# Notebook: a nanobody on dihydroorotate dehydrogenase

## The starting design

The target is dihydroorotate dehydrogenase from Hyphomicrobiales, an enzyme of pyrimidine synthesis; the chain used here may be only one domain of it. The binder is a nanobody of 117 residues. Every structure and outcome below is a model's prediction, and laboratory binding could turn out differently.

Target sequence: MTTPDLIYKIATEAAYAPARHASAFAGMPIDAADGYIHFSTATQLAETLRLHFAGQSGLVILGVRTAGLGENLVWEASRGGALFPHLYGGPLPASAIAFEAKVDVAADGSCTLPEAVR

Starting binder sequence: QVQLVESGGGLVQAGGSLRLSCAASGITLSSLNVAWYRQDPGKQRALVARITSDGSLIYDDSVKGRFTISRDNAKNTVHLQMNSLKPEDTAVYYCNAYDPRSYKMYWGQGTQVTVSS

Computed backbone of the complex, before any changes:
Amino acid sequence: MTTPDLIYKIATEAAYAPARHASAFAGMPIDAADGYIHFSTATQLAETLRLHFAGQSGLVILGVRTAGLGENLVWEASRGGALFPHLYGGPLPASAIAFEAKVDVAADGSCTLPEAVR
Amino acid sequence: QVQLVESGGGLVQAGGSLRLSCAASGITLSSLNVAWYRQDPGKQRALVARITSDGSLIYDDSVKGRFTISRDNAKNTVHLQMNSLKPEDTAVYYCNAYDPRSYKMYWGQGTQVTVSS
């Protein structure tokens, strides 16, 4: 019944690398195009990687604390009618990022999720 | 200063209807995406319905066919007509206005809807 403690952002290493030296991460190009930052729950992450990131290497999964995102983190129906977390109104603050972990996605969309994803 | 004020919440029996209103001051809603979100205790806000500036309508599947969002630009208000209410519709409902060009998001204070069985 409560909000998950962690949600997950998929980024490329190239897009995220400058944010390691900044106070916030602006997100991926799709986030700018849509007007909010897309996240996944732990249970949504593998399918998102399979559907949209097949065959890609150089990806990083950001584990993000929901408590650090405030009231502009909202839940909206998307793929299959399930609710997905979306952050409106600004960049992802660096203080909310709990960890990062590398992932590569095979051509068939399979991958091993980082152990920290739960 | 921008203000969104919700009204029309209250206690209603299952199967009943309520009409929520969101009146804006300090901002013009006709050029914005305006939405209703609900919040359950211990959860974050979840989209119920949105009307975009171009008039497109988006509804959560759980309310399709029962709820209708509408905009009255002359009165600078947005409404949520809530029909066939169920106990699971019980929540605080928030009005939200969002300008995707400037990334500014505005929230009302919320109005309680309670549906008894």
């Amino acid at each position: 019944m409560t909000t998950p403690d962690l949600i997950y952002k998929i980024a490329t290493e190239a897009a995220y690398a400058p944010a390691r030296h900044a106070s916030a991460f602006a997100g991926m190009p799709i986030d700018a195009a849509d007007g909010y930052i897309h996240f996944s729950t732990a249970t949504q992450l593998a399918e998102t990687l399979r559907l949209h990131f097949a065959g890609q290497s150089g990806l990083v999964i950001l584990g993000v604390r929901t408590a650090g995102l405030g009231e502009n983190l909202v839940w909206e129906a998307s793929r299959g009618g399930a609710l997905f977390p979306h952050l409106y109104g600004g960049p992802l603050p660096a203080s909310a990022i709990a960890f990062e972990a590398k992932v590569d996605v095979a051509a068939d969309g399979s991958c091993t999720l980082p152990e920290a994803v739960r | 200063q921008v203000q969104l004020v919700e009204s029309g919440g209250g206690l209603v029996q299952a199967g009943g209807s309520l009409r929520l209103s969101c009146a804006a001051s300090g901002i013009t809603l006709s050029s914005l995406n305006v939405a209703w979100y609900r919040q359950d205790p211990g959860k974050q806000r979840a989209l119920v319905a949105r009307i975009t500036s171009d008039g497109s309508l988006i509804y959560d599947d759980s309310v399709k066919g029962r709820f209708t969002i509408s905009r009255d630009n002359a009165k600078n208000t947005v409404h949520l007509q809530m029909n066939s209410l169920k106990p699971e519709d019980t929540a605080v409902y928030y009005c939200n206005a969002y300008d995707p060009r400037s990334y500014k998001m505005y929230w009302g204070q919320g109005t309680q809807v309670t549906v008894s069985s």

The starting nanobody sits with much of its framework against the target. Binder Arg45 forms a salt bridge with target Glu71, and binder Arg45 and Leu47 both pair backbone to backbone with target Trp75. Binder Tyr37 packs on Val74 and hydrogen-bonds to Glu76, Gln44 lies along Thr3 and Leu73, Lys43 rests on Met1, and Trp107 covers Glu71 and Val74 while hydrogen-bonding to Asn72. From CDR2, Arg50 forms a salt bridge with Glu76 and a hydrogen bond to Tyr88. CDR3 adds Tyr98, Tyr103 and Met105, which face target Gly35, Asn72 and Tyr88.

## Round 1: p.Tyr98Pro and p.Tyr103Thr

Both substitutions fall in CDR3. Tyr98 packs on target Tyr88, and its side chain hydrogen-bonds to the backbone of Gly35; Tyr103 packs on that same glycine. The pair is predicted to be strongly deleterious, so the starting design remains the running best. The model cannot place the variant reliably, leaving no new contacts to read. Proline has no side-chain group to replace tyrosine's hydrogen bond, which probably contributes.

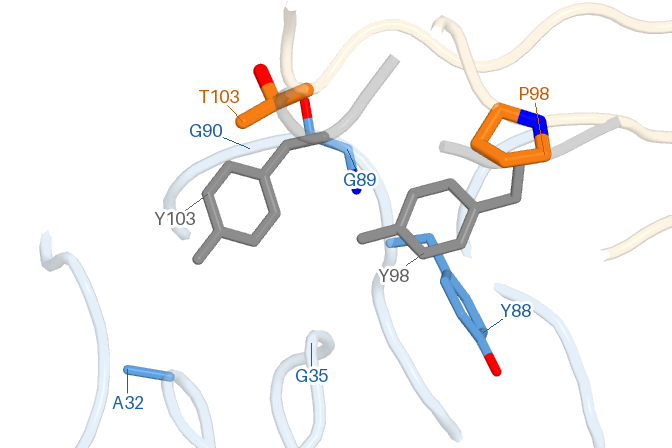
Close-up of p.Tyr98Pro and p.Tyr103Thr laid onto the earlier design's pose, near target Gly35, Tyr88 and Gly89, with the old side chains gray, the new ones orange and the target's residues blue. Dashes in these pictures mark polar contacts in a single prediction; the discussion ignores those that don't recur across predictions.

## Round 2: p.Tyr103Lys and p.Met105Leu

Tyr103 again starts out packed on target Gly35, while Met105 packs on Asn72 and Tyr88. With both changed, the design is predicted to bind far worse and is set aside. Its placement is too uncertain to show contacts. A charged, flexible lysine may suit the small, uncharged glycine surface poorly, but the two effects cannot be separated.

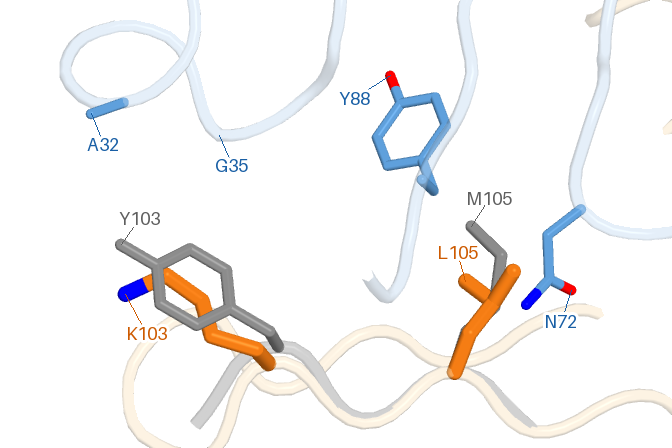
Close-up of p.Tyr103Lys and p.Met105Leu laid onto the earlier design's pose, with target Gly35, Asn72 and Tyr88 among the residues drawn.

## Round 3: p.Tyr103Leu

Here Tyr103, packed on target Gly35, changes alone. The substitution is predicted to be beneficial, and Leu103 is carried forward in the new running best. Leucine packs on target Gly89 instead of Gly35. A compact, greasy side chain may simply fit beside these glycines better than a larger ring with a hydroxyl.

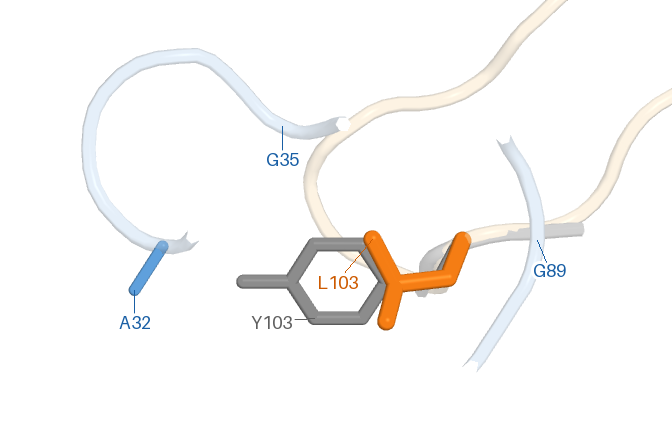
Close-up of p.Tyr103Leu, with target Ala32, Gly35 and Gly89 drawn.

## Round 4: p.Arg50Pro and p.Leu103Trp

Arg50 holds target Glu76 by a salt bridge and Tyr88 by a hydrogen bond; Leu103 packs on Gly89. Together the substitutions underperform the running best in silico, and neither is kept. This happens despite added contact: Trp103 spreads over Asp31, Ala32, Gly35, Gly89 and Gly90, while binder Leu57 packs on Glu76 and Ile58 engages Ala77. Pro50 holds nothing steadily, and losing arginine's charge opposite Glu76 may outweigh the extra surface.

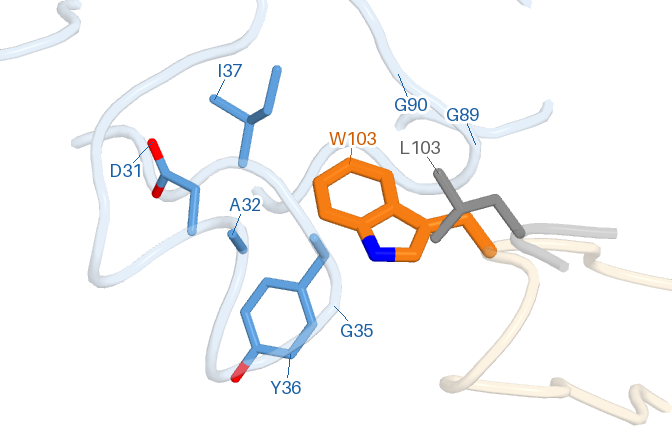
Close-up of p.Leu103Trp, with target Asp31, Ala32, Gly35 and Gly89 among the residues drawn.

## Round 5: p.Arg50Asp and p.Tyr98His

Arg50 still bridges to target Glu76 and hydrogen-bonds to Tyr88, and Tyr98 still packs on Tyr88 and bonds to the Gly35 backbone. Predicted affinity falls sharply when both change, so the running best stands. No trustworthy pose emerges. Aspartate would bring a negative charge to a place where the target already has one, a likely source of repulsion, though histidine's share is unknown.

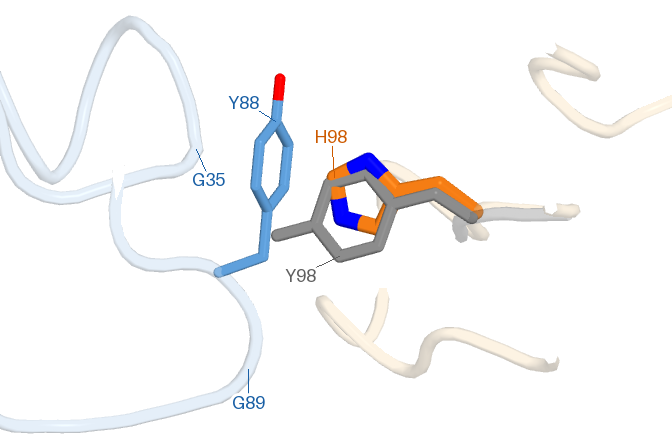
Close-up of p.Tyr98His laid onto the earlier design's pose, with target Gly35, Tyr88 and Gly89 drawn.

## Round 6: p.Arg50Phe and p.Leu103His

The same arginine, paired with target Glu76 and Tyr88, becomes an aromatic residue, while Leu103 gives up its packing on Gly89 for a polar ring. The combination is expected to hurt badly and is not adopted. The modelled placement is too unsure to interpret. Phenylalanine cannot form arginine's salt bridge, a plausible part of the loss.

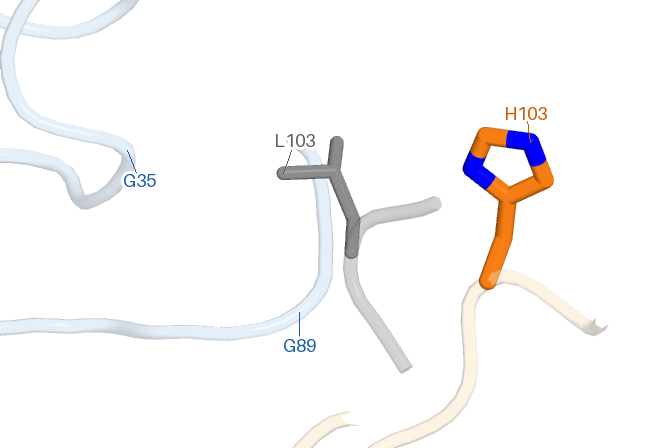
Close-up of p.Leu103His laid onto the earlier design's pose, with target Gly35 and Gly89 drawn.

## Round 7: p.Thr28Ile

Thr28, in CDR1, has no steady contact with the target. Replacing it is predicted to be neutral, and the running best keeps its threonine. Ile28 makes no steady contact either, which fits a position outside the interface.

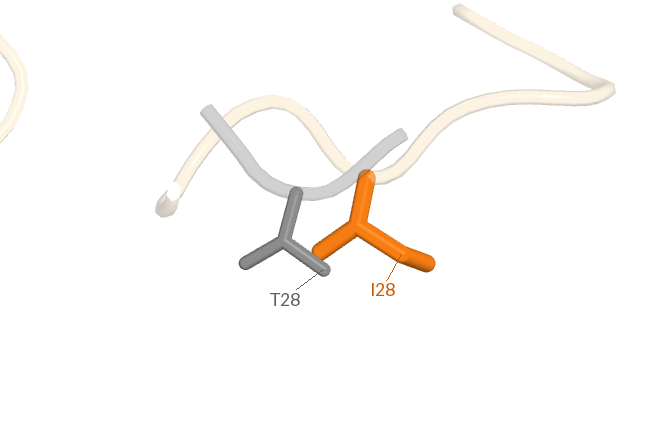
Close-up of p.Thr28Ile, with no target residue close enough to be drawn.

## Round 8: p.Pro100Lys and p.Arg101Lys

These neighbors sit in CDR3, and neither Pro100 nor Arg101 steadily touches the target. The double substitution outperforms the running best in silico, and both lysines are carried forward. Lys100 now packs on target Asp34 and Gly35, and its side chain hydrogen-bonds to the backbone of Ala33; Lys101 remains without steady contact. A positive charge beside Asp34 is a likely benefit, although the edits arrive together.

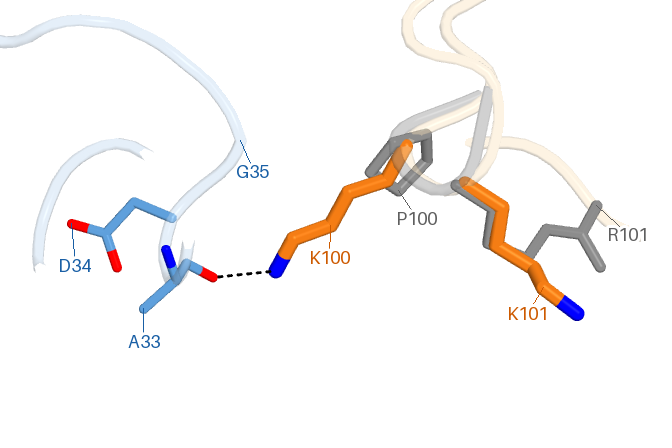
Close-up of p.Pro100Lys and p.Arg101Lys, with target Ala33, Asp34 and Gly35 drawn.

## Round 9: p.Val34Leu

Val34 lies in CDR1, out of steady reach of the target. Its replacement is predicted to be neutral, so valine stays. Leu34 gains no contact of its own. Binder Leu103, which only grazes Gly35 and Gly89 in the running best, packs more firmly on Gly89, but with no evident payoff.

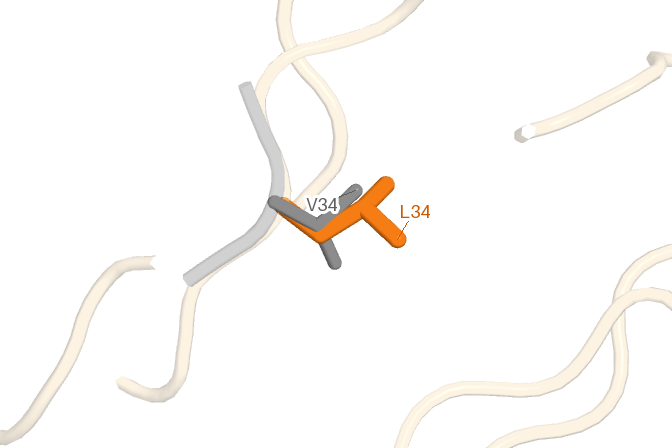
Close-up of p.Val34Leu, with no target residue close enough to be drawn.

## Round 10: p.Lys100Pro and p.Leu103Trp

Lys100 reaches target Ala33, Asp34 and Gly35, while Leu103 lightly touches Gly35 and Gly89. Changing both is predicted to be severely deleterious, and the running best is unchanged. Trp103 does pack on Gly89, but Pro100 has no steady partner. The loss of lysine's charge and hydrogen bond is the likelier problem, though this pair cannot prove it.

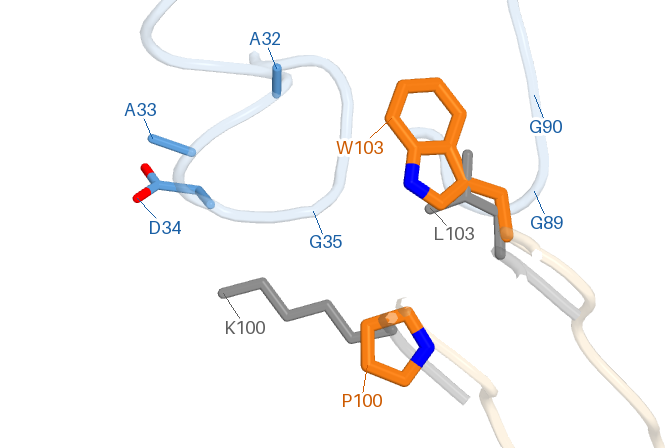
Close-up of p.Lys100Pro and p.Leu103Trp, with target Ala33, Asp34, Gly35 and Gly89 among the residues drawn.

## Round 11: p.Leu103Tyr

Leu103, with its light touch on target Gly35 and Gly89, changes alone to tyrosine. The variant is predicted to bind worse, and leucine is retained. Tyr103 makes only slight contact with Ala32, Gly35 and Gly89, while binder Lys43 gains packing on Thr2. The contacts do not account for the drop; the bulkier, more polar ring may be a poorer fit.

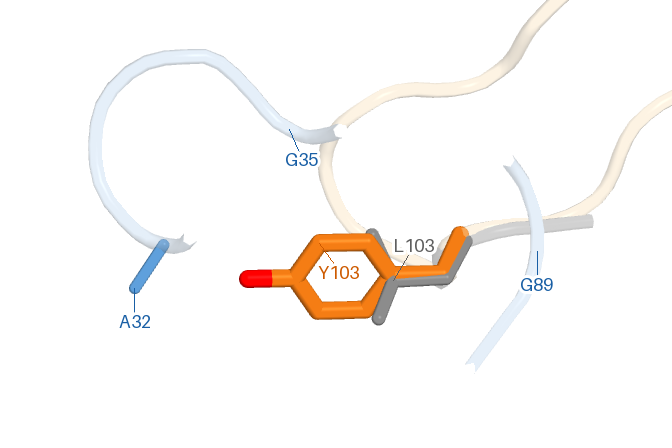
Close-up of p.Leu103Tyr, with target Ala32, Gly35 and Gly89 drawn.

## Round 12: p.Leu32Tyr and p.Met105Ile

Leu32, in CDR1, has no steady target contact; Met105, in CDR3, packs on target Asn72 and Tyr88. Predicted affinity rises with the two substitutions, and both enter the running best. Ile105 keeps the same two partners, Tyr32 still touches nothing steadily, and binder Tyr98 adds packing on Gly35. That extra packing may help, but the contacts do not show which substitution matters.

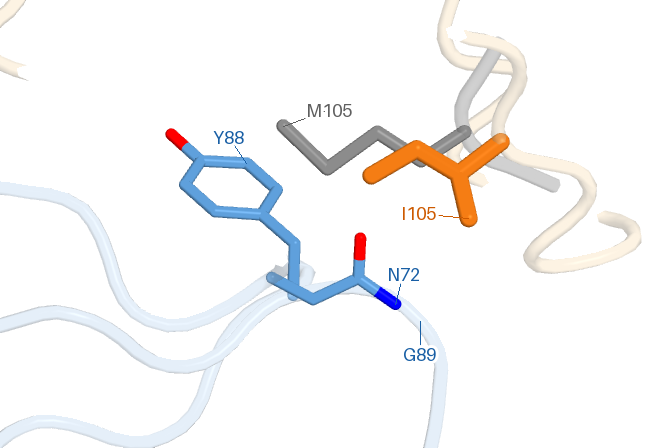
Close-up of p.Met105Ile, with target Asn72, Tyr88 and Gly89 drawn.

## Round 13: p.Tyr98Leu and p.Ile105Thr

Tyr98 packs on target Gly35 and Tyr88 and hydrogen-bonds to the Gly35 backbone; Ile105 packs on Asn72 and Tyr88. With both replaced, the design is predicted to bind much worse and goes no further. Its pose cannot be trusted. Leucine lacks the hydroxyl needed for tyrosine's hydrogen bond, and threonine offers less greasy surface than isoleucine; either could contribute.

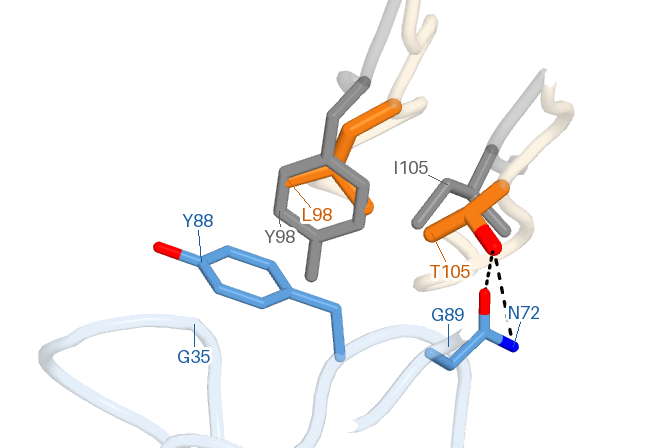
Close-up of p.Tyr98Leu and p.Ile105Thr, with target Gly35, Asn72, Tyr88 and Gly89 drawn.

## Round 14: p.Tyr98Thr and p.Leu103Ser

The same Tyr98 contacts with target Gly35 and Tyr88 are at stake, along with Leu103's light touch on Gly35 and Gly89. The pair underperforms by a wide margin in silico, leaving the running best in place. No dependable contacts can be read. Threonine retains a hydroxyl but is much shorter than tyrosine and has no ring, so it probably cannot stand in for it.

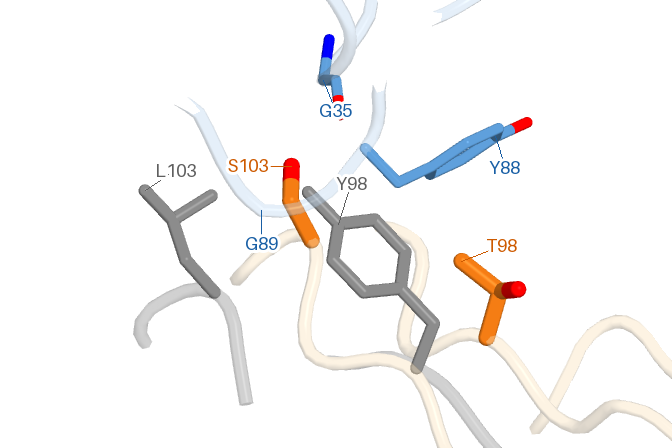
Close-up of p.Tyr98Thr and p.Leu103Ser, with target Gly35, Tyr88 and Gly89 drawn.

## Round 15: p.Lys100Met and p.Ile105Gln

Lys100 engages target Ala33, Asp34 and Gly35, and Ile105 packs on Asn72 and Tyr88. Their joint replacement is expected to hurt greatly, so both originals stay. The model settles on no clear arrangement. Methionine has length but no charge to offer Asp34, a probable weakness; glutamine's effect remains mixed in with it.

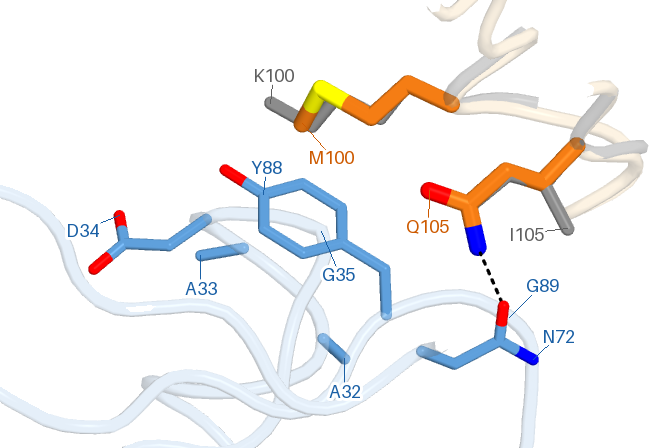
Close-up of p.Lys100Met and p.Ile105Gln, with target Ala33, Asp34, Asn72 and Tyr88 among the residues drawn.

## Round 16: p.Lys100Leu and p.Ile105Leu

The same two positions change again, this time both to leucine. The result is predicted to be strongly deleterious, and the running best holds. Leu105 keeps the packing on target Asn72 and Tyr88, whereas Leu100 keeps only Gly35, losing Ala33 and Asp34. That points toward the missing lysine charge, without fully clearing Leu105.

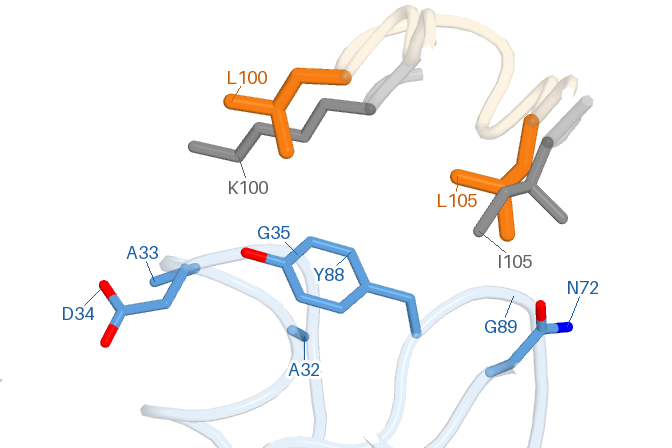
Close-up of p.Lys100Leu and p.Ile105Leu, with target Ala33, Asp34, Gly35 and Tyr88 among the residues drawn.

## Round 17: p.Arg50Asn and p.Leu103Phe

Arg50 has its salt bridge to target Glu76 and hydrogen bond to Tyr88; Leu103 brushes Gly35 and Gly89. Predicted affinity drops steeply with both substitutions, and neither is kept. The variant's position is unresolved. Asparagine is polar but uncharged and shorter, so it cannot replace the salt bridge, a likely factor.

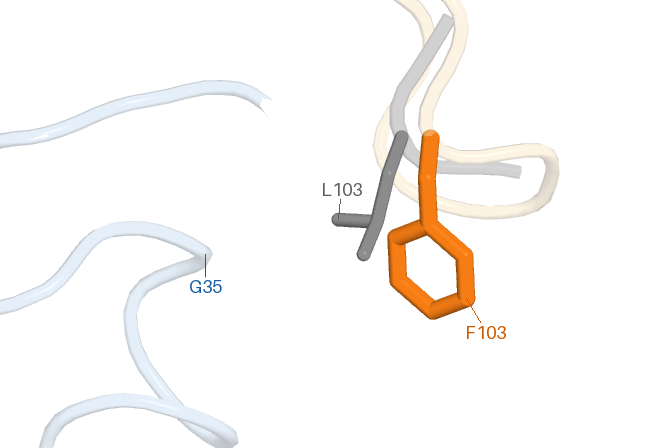
Close-up of p.Leu103Phe laid onto the earlier design's pose, with target Gly35 drawn.

## Round 18: p.Lys100Pro

Lys100 changes alone, giving up its contacts with target Ala33, Asp34 and Gly35. The single substitution is predicted to be severely deleterious, so lysine stays. Pro100 only skims Gly35. Binder Leu103 packs on Gly89 and Gln44 packs on Trp75, but Gln44 loses its hydrogen bond to Trp75. The lost charge and hydrogen bond at position 100 offer the simplest explanation.

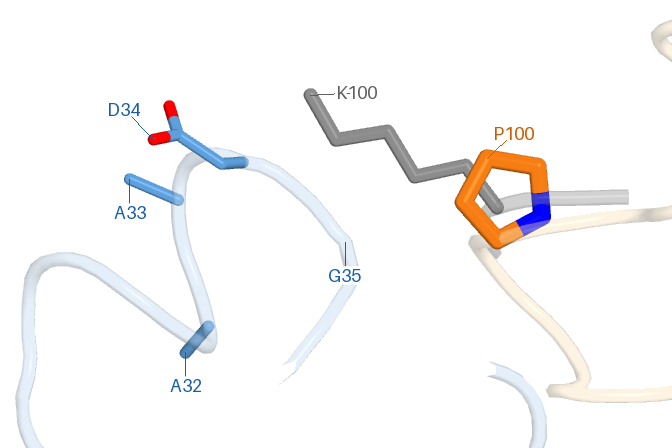
Close-up of p.Lys100Pro, with target Ala32, Ala33, Asp34 and Gly35 drawn.

## The final design

The overall best is the design from Round 12, carrying p.Leu32Tyr, p.Pro100Lys, p.Arg101Lys, p.Tyr103Leu and p.Met105Ile. It is predicted to bind far better than the start, with moderate confidence in its interface.

Final binder sequence: QVQLVESGGGLVQAGGSLRLSCAASGITLSSYNVAWYRQDPGKQRALVARITSDGSLIYDDSVKGRFTISRDNAKNTVHLQMNSLKPEDTAVYYCNAYDKKSLKIYWGQGTQVTVSS

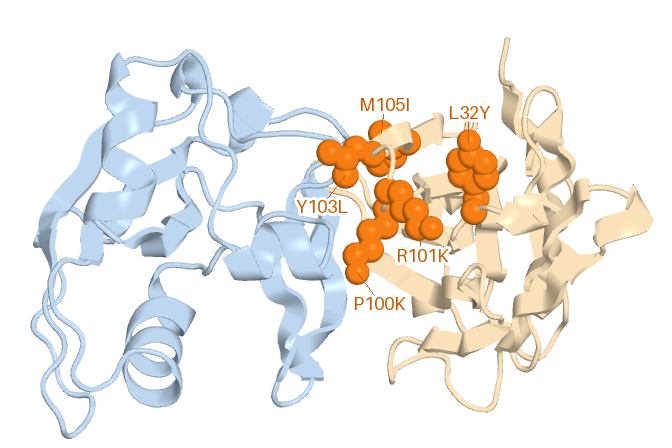
The whole final complex, target pale blue and binder pale orange, with the side chains that differ from the start shown as orange spheres.

## What this target wants from a binder

The predictions favor keeping the framework contacts that run through every reliable pose: Tyr37, Lys43, Arg45, Leu47 and Trp107, with Gln44 beside them. None of these is substituted here, so their individual importance is untested.

At position 50, they favor a long, positively charged side chain facing target Glu76. Proline, aspartate, phenylalanine and asparagine all accompany losses, though always alongside a second edit. At position 98, tyrosine looks best suited to target Gly35 and Tyr88; proline, histidine, leucine and threonine all appear in much weaker designs, again never alone.

Position 100 gives the clearest lesson: lysine beside target Asp34 is favored, and restoring proline alone is very costly. Uncharged methionine and leucine also fare badly, in pairs. At position 103, leucine is favored over tyrosine, as single substitutions show in both directions. Larger rings, small polar residues and lysine offer no gain there, and tryptophan shows that more contact need not mean better predicted binding.

At position 105, a greasy side chain against target Asn72 and Tyr88 seems sensible, with isoleucine in the best design; threonine and glutamine are poor prospects, but no variant isolates this position. Positions 28 and 34, away from the target, offer little leverage in the single changes tried. Above all, the predictions advise against giving up the positive charges that face Asp34 and Glu76.